Scientist: The target is immunity protein Imm1 from Amycolatopsis: MSEPSTRGLDWWRGDRARWVELCFTASPDESAADLHAAARAAVLRELFEDSTDEDADFLVYLLAQETLMHQSGWSFSDSMGMAALLVAERKRLADVFALWNAKNANFDTMFGLDSELLFAPGVEETIVFVEASDDPARDGIMRYVSGTSLPTDTEVSARMAGLRHYHTA

The starting design is a 71-residue minibinder: MKKYTLEEYLYLYVRGELSPEENQALAQVAMLSEEEEIKKVVEKVLREVSDSEPTKEGKKRLFKRYKKVFG

Predicted starting complex, target first:
């Protein structure tokens, strides 16, 4: 049976039950932080080249797995940054909570994951959506936006384009 | 788990002494702090912590993060 990292996107798109093969899995002997980190990175690279709005739930799944990995560690990886960008590019208002959880996974992700991604569907639209939500992260996000300078929608678009360029190299 | 101030968390961070749970707690404390408070405390820690072992690598990491956000 082929390794998850060598399967094409049609494999992953064909059955959501297969996604568990990309889940965060701590090493039993602590020799590695995450047994599936390399496979997940390879799939994210394929999605970077060839994703659509139909991949939105898969991208959120992958971002959640990156979040779990980073909650157990001290880094901010390019794979998490790529997953966050791909999720943000779908511009779904409700994905703000997954992006927030990724940003808060550890201190390095808090600084490294660009806050502009939270607002990909629109700065004002996202704030209105979050304020009306009952998600556990609602109050934290509302405190954050009240205590910081917010980007404009133009700045959000420019940052996302810059991040796409960064990951293309 | 013992709760620390932002400054105390950052000293532990540069010394490499935070558990994963404490690192996440540091992120939560920093996120809920005002941006000017974070900047001031990070600058203080960077100024006061030695450039030699054991804090050399932690200080370099914190400075890299500081420059990305405030530089």
């Amino acid at each position: 049976m082929s390794e998850p990292s060598t399967r094409g996107l049609d494999w992953w798109r064909g059955d959501r039950a297969r996604w568990v093969e990309l889940c965060f899995t701590a090493s039993p002997d602590e020799s590695a932080a995450d047994l599936h980190a390399a496979a997940r990175a390879a799939v994210l690279r394929e999605l970077f080249e060839d994703s659509t709005d139909e991949d939105a739930d898969f991208l959120v799944y992958l971002l959640a797995q990156e979040t779990l990995m980073h909650q157990s560690g001290w880094s901010f990886s390019d794979s998490m940054g790529m997953a966050a960008l791909l999720v943000a590019e779908r511009k779904r208002l409700a994905d703000v909570f997954a992006l927030w959880n990724a940003k808060n996974a550890n201190f390095d992700t808090m600084f490294g994951l660009d806050s502009e991604l939270l607002f990909a569907p629109g700065v004002e639209e996202t704030i209105v959506f979050v304020e009306a939500s009952d998600d556990p992260a609602r109050d934290g996000i509302m405190r954050y936006v009240s205590g910081t300078s917010l980007p404009t929608d133009t700045e959000v678009s420019a940052r996302m384009a810059g991040l796409r360029h960064y990951h293309t190299a | 788990m013992k709760k620390y101030t932002l400054e105390e968390y950052l000293y532990l961070y540069v010394r490499g002494e935070l558990s994963p749970e404490e690192n996440q707690a540091l992120a939560q404390v920093a996120m809920l702090s005002e941006e000017e408070e974070i900047k001031k405390v990070v600058e203080k820690v960077l100024r006061e912590v030695s450039d030699s072992e054991p804090t050399k690598e932690g200080k370099k990491r914190l400075f890299k993060r500081y420059k990305k956000v405030f530089g």

How does it sit?

Colleague: Binder Leu10, Tyr13, Leu26, Ala30 and Leu62 surround target Phe107, while binder Ile38 and Val69 meet target Phe111. Binder Tyr13 hydrogen-bonds to target Asp108, and binder Arg65 forms a salt bridge with it. All structures and effects of replacements here are computed, not measured.

Scientist: Taking the best design so far as the reference, does the first trial show any binding benefit from Leu32Ser with Glu34Gly?

Colleague: No predicted benefit, no harm. Serine gives up leucine's contact with target Arg143, which seems dispensable. Binder loop position 34 only grazes target Gly147 either way. Neither replacement stays.

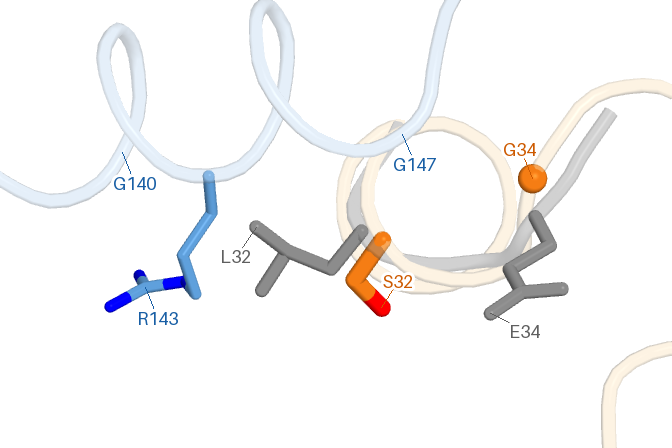
Leu32Ser and Glu34Gly near target Arg143 and Gly147, with old side chains gray, new ones orange and target residues blue. Here and below, any dashes link polar atoms that lie close in one sampled model; the discussion ignores those that don't recur across predictions.

Scientist: Is Lys68Ala predicted to strengthen or weaken binding?

Colleague: Neither; predicted binding stays about the same. Helix 4 loses its packing and hydrogen bond to target Gly112's backbone, while binder Ala30 picks up target Met110. The lysine appears optional, but the reference stands.

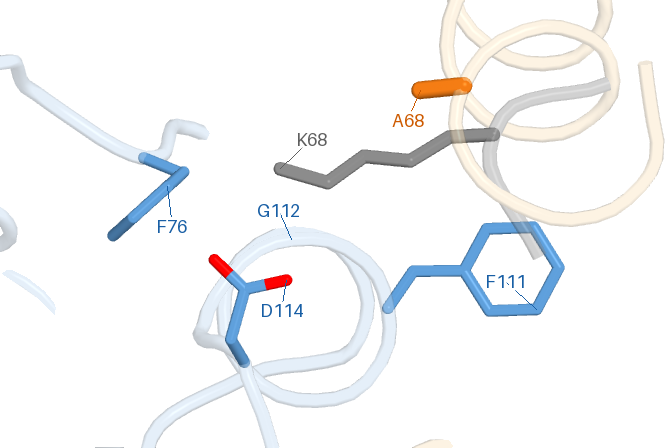
Lys68Ala with target Phe111, Gly112 and Asp114.

Scientist: What consequence does Leu32Pro have for binding?

Colleague: Predicted binding becomes weaker. Leucine rests against target Arg143, whereas this variant cannot be placed reliably. Since serine is tolerated, the likely problem is proline distorting helix 2.

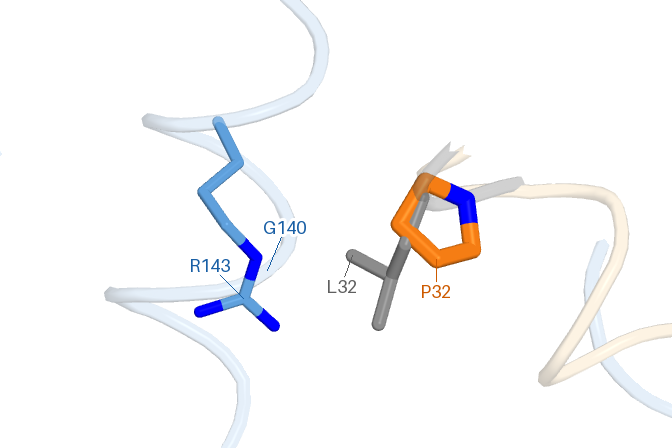
Leu32Pro with target Gly140 and Arg143.

Scientist: Any benefit from Leu18Gln with Glu35Ser?

Colleague: None. The pair is a predicted liability. In the reference, binder loop residue Leu18 lies against target Trp74, and binder Glu35 just brushes target Thr148. Polar glutamine may suit the indole ring less well, but the variant's placement is uncertain and neither replacement is isolated.

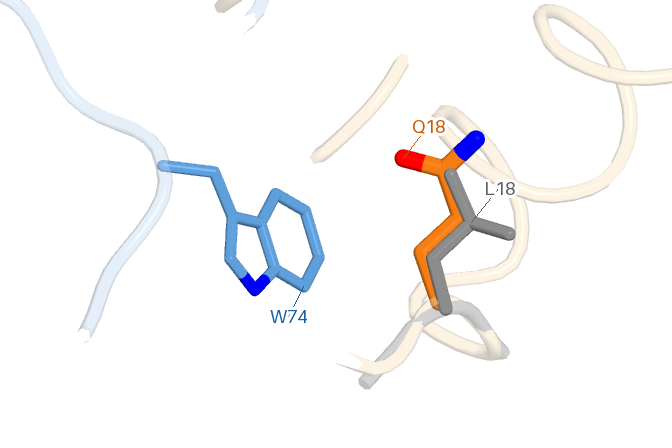
Leu18Gln with target Trp74.

Scientist: Is Gln24Arg with Leu32Tyr predicted to strengthen or weaken binding?

Colleague: Predicted to strengthen it greatly, and this becomes the reference. Where glutamine only skims the surface, binder Arg24 lies against target Gln71 and Ala105, hydrogen-bonding to the former's backbone. Binder Tyr32 keeps the contact with target Arg143, adds target Tyr144 and Gly140, and hydrogen-bonds to that glycine's backbone. Binder Gln28 also gains a hydrogen bond to target Asn104. Longer side chains with polar tips plausibly anchor helix 2 at two points, though the credit cannot be divided.

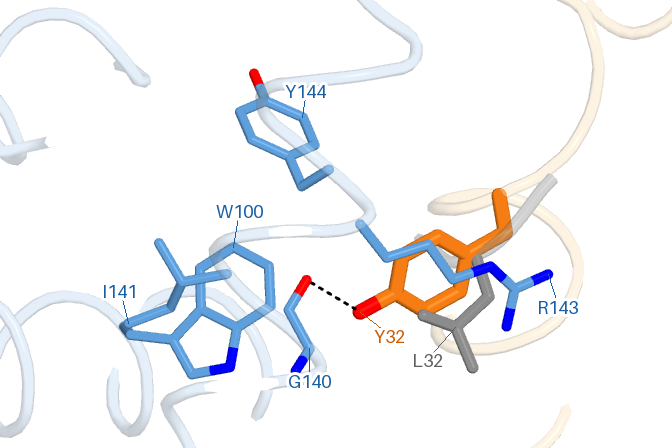
Leu32Tyr with target Gly140, Arg143 and Tyr144.

Scientist: What do Asn23Trp and Tyr32Trp together do to binding?

Colleague: Predicted binding becomes far weaker. No dependable arrangement emerges. The pair removes two side chains that hydrogen-bond to the target backbone, binder Asn23 at target Phe107 and binder Tyr32 at target Gly140. Bulky tryptophan may fail to reproduce either bond's geometry.

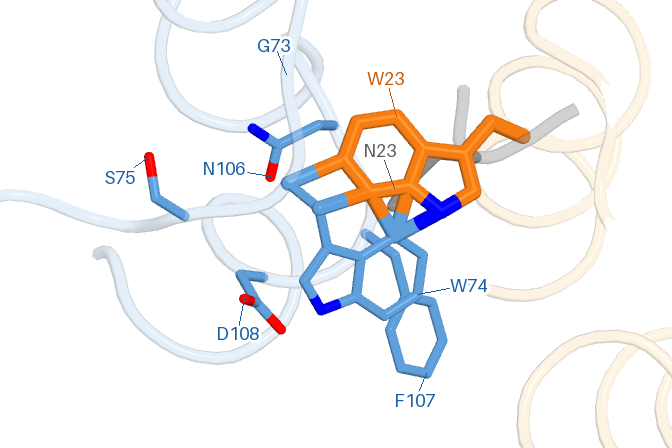
Asn23Trp with target Trp74, Asn106, Phe107 and Asp108.

Scientist: Does Leu62Met bring any benefit?

Colleague: None; it's a predicted liability. Leucine in helix 4 touches target Phe107, but methionine finds no lasting contact. A branched, less flexible side chain may hold against the ring better.

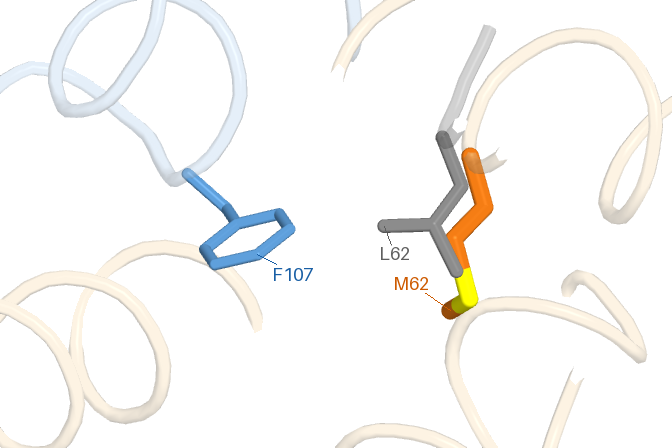
Leu62Met with target Phe107.

Scientist: Should Ile38Tyr strengthen or weaken binding?

Colleague: It's predicted to strengthen it, and joins the reference. Both side chains reach target Phe111 from helix 3. With tyrosine, binder Ala30 also meets that ring, and binder Arg65 packs against target Phe107 and Asp108, although binder Lys68 loses its hydrogen bond. The larger aromatic side chain may help the whole patch fit together.

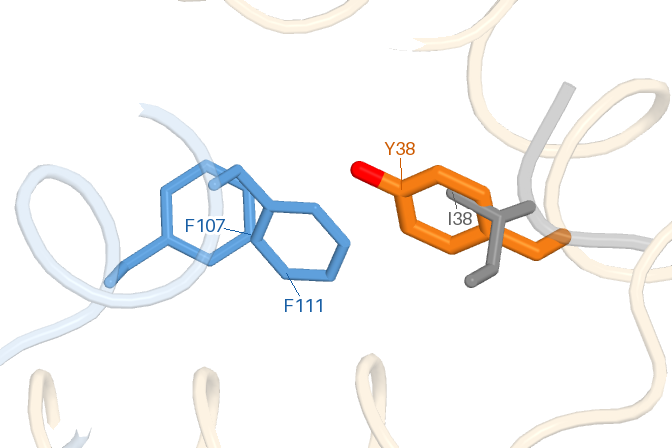
Ile38Tyr with target Phe107 and Phe111.

Scientist: What consequence does Glu35Lys with Tyr38Ile have?

Colleague: Modelled binding becomes weaker. Binder position 35 has no stable target contact either way. Isoleucine still touches target Phe111, but binder Ala30 loses that ring and binder Arg65 loses target Phe107, consistent with undoing tyrosine's contribution.

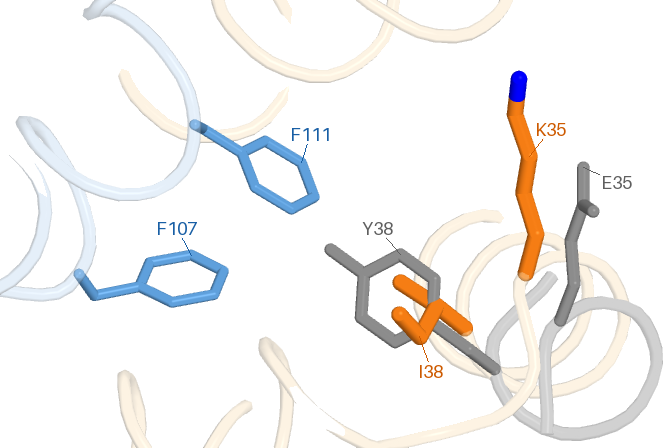
Tyr38Ile and Glu35Lys with target Phe107 and Phe111.

Scientist: Any benefit from Ser33Tyr with Tyr38Ile?

Colleague: None. It's a large predicted liability. The same contacts disappear, and binder Ala27 leaves target Phe107; new ones, including binder Phe70 against target Phe111, don't compensate. Neither residue at binder position 33 engages the target steadily, so the extra cost might come from disturbing its loop.

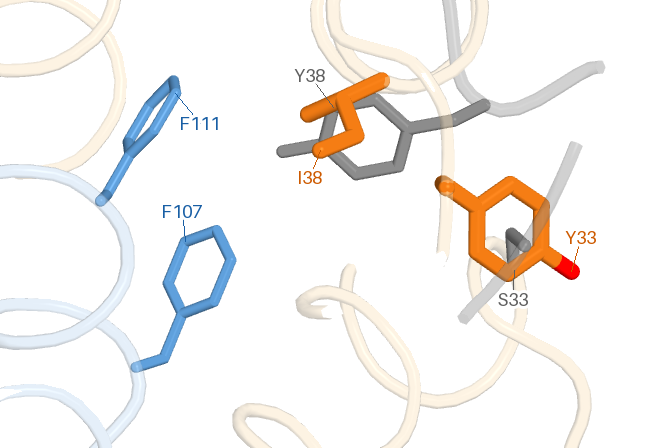
Tyr38Ile and Ser33Tyr with target Phe107 and Phe111.

Scientist: Is Leu26Phe with Arg65Leu expected to strengthen or weaken binding?

Colleague: Expected to weaken it greatly. Binder Leu65 still meets target Phe107 and Phe111 but cannot form the salt bridge to target Asp108. Binder position 26 stays on target Phe107, while binder Leu10 loses it. This trial alone cannot apportion the damage.

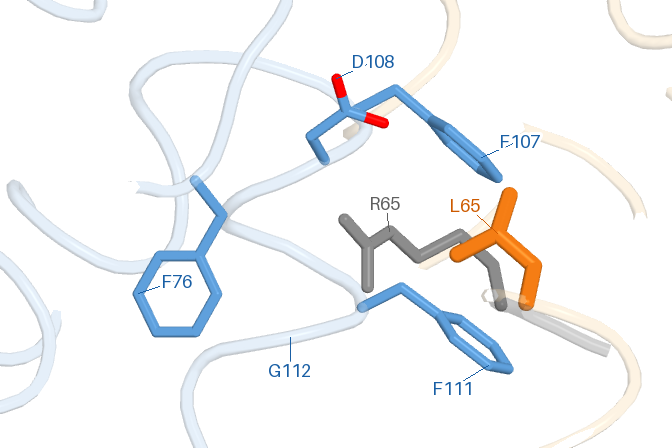
Arg65Leu with target Phe107, Asp108 and Phe111.

Scientist: What does Leu26Phe do alone?

Colleague: Predicted binding becomes weaker, though less so than with the pair. Phenylalanine retains leucine's contact with target Phe107, but binder Leu10 again loses its own. The added bulk probably crowds the pocket around the target's ring.

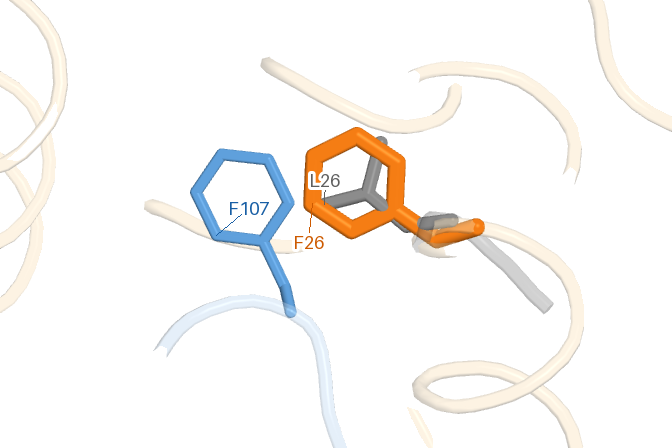
Leu26Phe with target Phe107.

Scientist: Any binding benefit from Leu10Ile with Tyr32Arg?

Colleague: None; the pair is a predicted liability. Binder Ile10 keeps target Phe107, though binder Ala30 loses it. Binder Arg32 forfeits tyrosine's hydrogen bond and its packing against target Arg143 and Tyr144. Repulsion between the arginines is plausible, but isoleucine's different shape could also contribute.

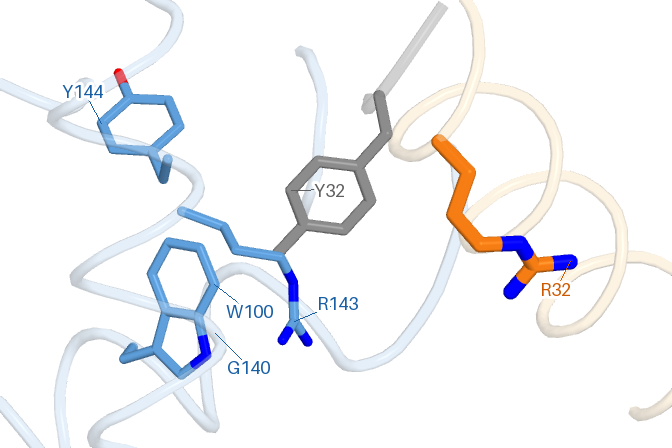
Tyr32Arg with target Gly140, Arg143 and Tyr144.

Scientist: Is Arg65Leu alone predicted to strengthen or weaken binding?

Colleague: Predicted to weaken it greatly. Leucine keeps target Phe107 but loses target Phe111 and the salt bridge to target Asp108. Arginine seems to suit this mixed surface because its hydrocarbon stem covers the rings while its charged tip pairs with the acid.

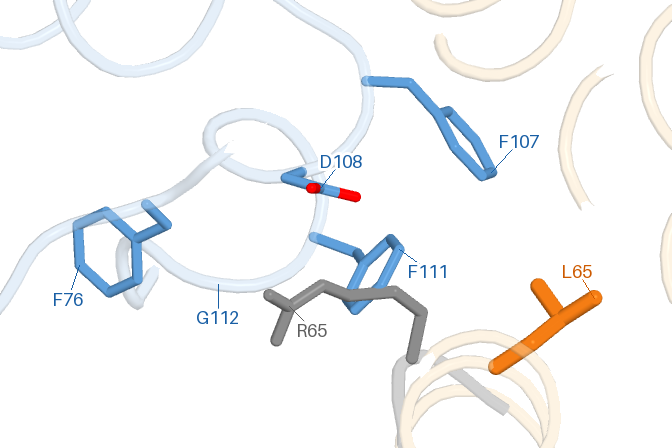
Arg65Leu with target Phe76, Phe107, Asp108 and Phe111.

Scientist: What consequence does Thr55Val have?

Colleague: Predicted binding becomes far weaker. Neither side chain holds a target contact, and shifts elsewhere, such as binder Arg61 moving from target Asp108 to target Trp74, don't clearly explain the drop. Threonine's hydroxyl might stabilize helix 4, but that is conjecture.

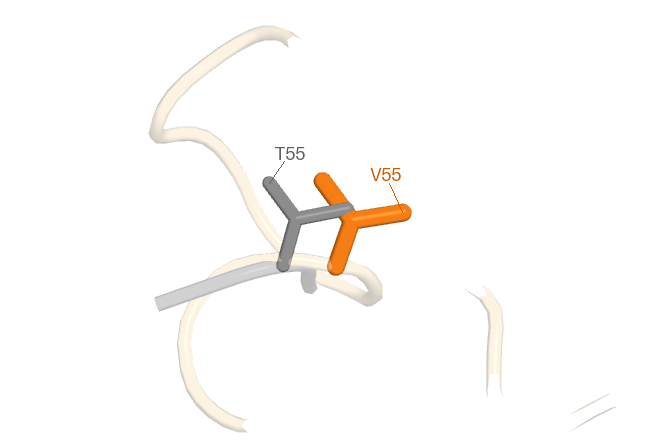
Thr55Val, with no target residue close enough to draw.

Scientist: Any benefit from Glu35Lys alone?

Colleague: No predicted benefit, no harm, so the reference stands. Neither residue settles against the target, and this result points to Tyr38Ile as the cost in their earlier pairing. Binder Arg61 loses its packing against target Asp108 here too, so that loss alone is unlikely to explain other declines.

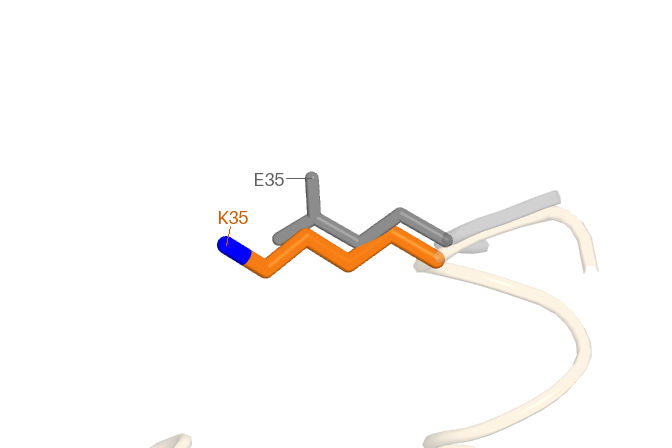
Glu35Lys, with no target residue near enough to show.

Scientist: Which design comes out best overall?

Colleague: The one carrying Gln24Arg, Leu32Tyr and Ile38Tyr, with a confidently modelled interface and far better predicted binding than the start: MKKYTLEEYLYLYVRGELSPEENRALAQVAMYSEEEEYKKVVEKVLREVSDSEPTKEGKKRLFKRYKKVFG

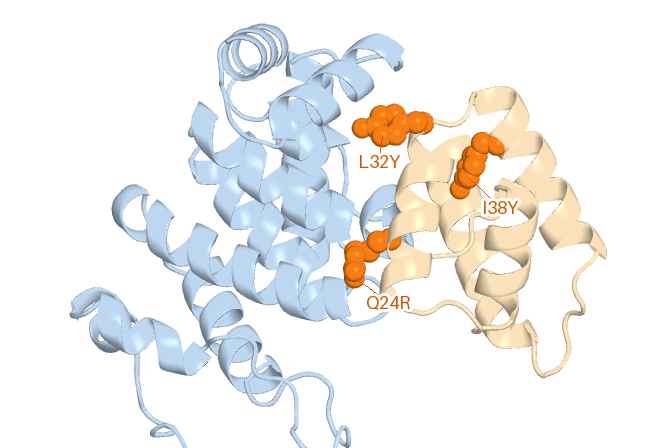
The final complex, with the target pale blue, the binder pale orange and the Gln24Arg, Leu32Tyr and Ile38Tyr side chains as orange spheres.

Scientist: What does this target want from a binder?

Colleague: The predictions favor a close hydrophobic fit around target Phe107, using binder leucines 10, 26 and 62, and an aromatic binder Tyr38 against target Phe111. They strongly favor binder Arg65, which spans both rings and pairs with target Asp108. Along helix 2, they favor side chains that hydrogen-bond to the target backbone: Asn23, Arg24 and Tyr32, although that evidence comes from paired replacements.

Binder positions 34, 35 and 68 look tolerant of the changes that leave predicted binding level: glycine, lysine and alanine, respectively. The predictions argue against proline at 32, phenylalanine at 26, methionine at 62 and leucine at 65. They also favor keeping binder Thr55, and probably Ser33, even though neither holds a contact with the target.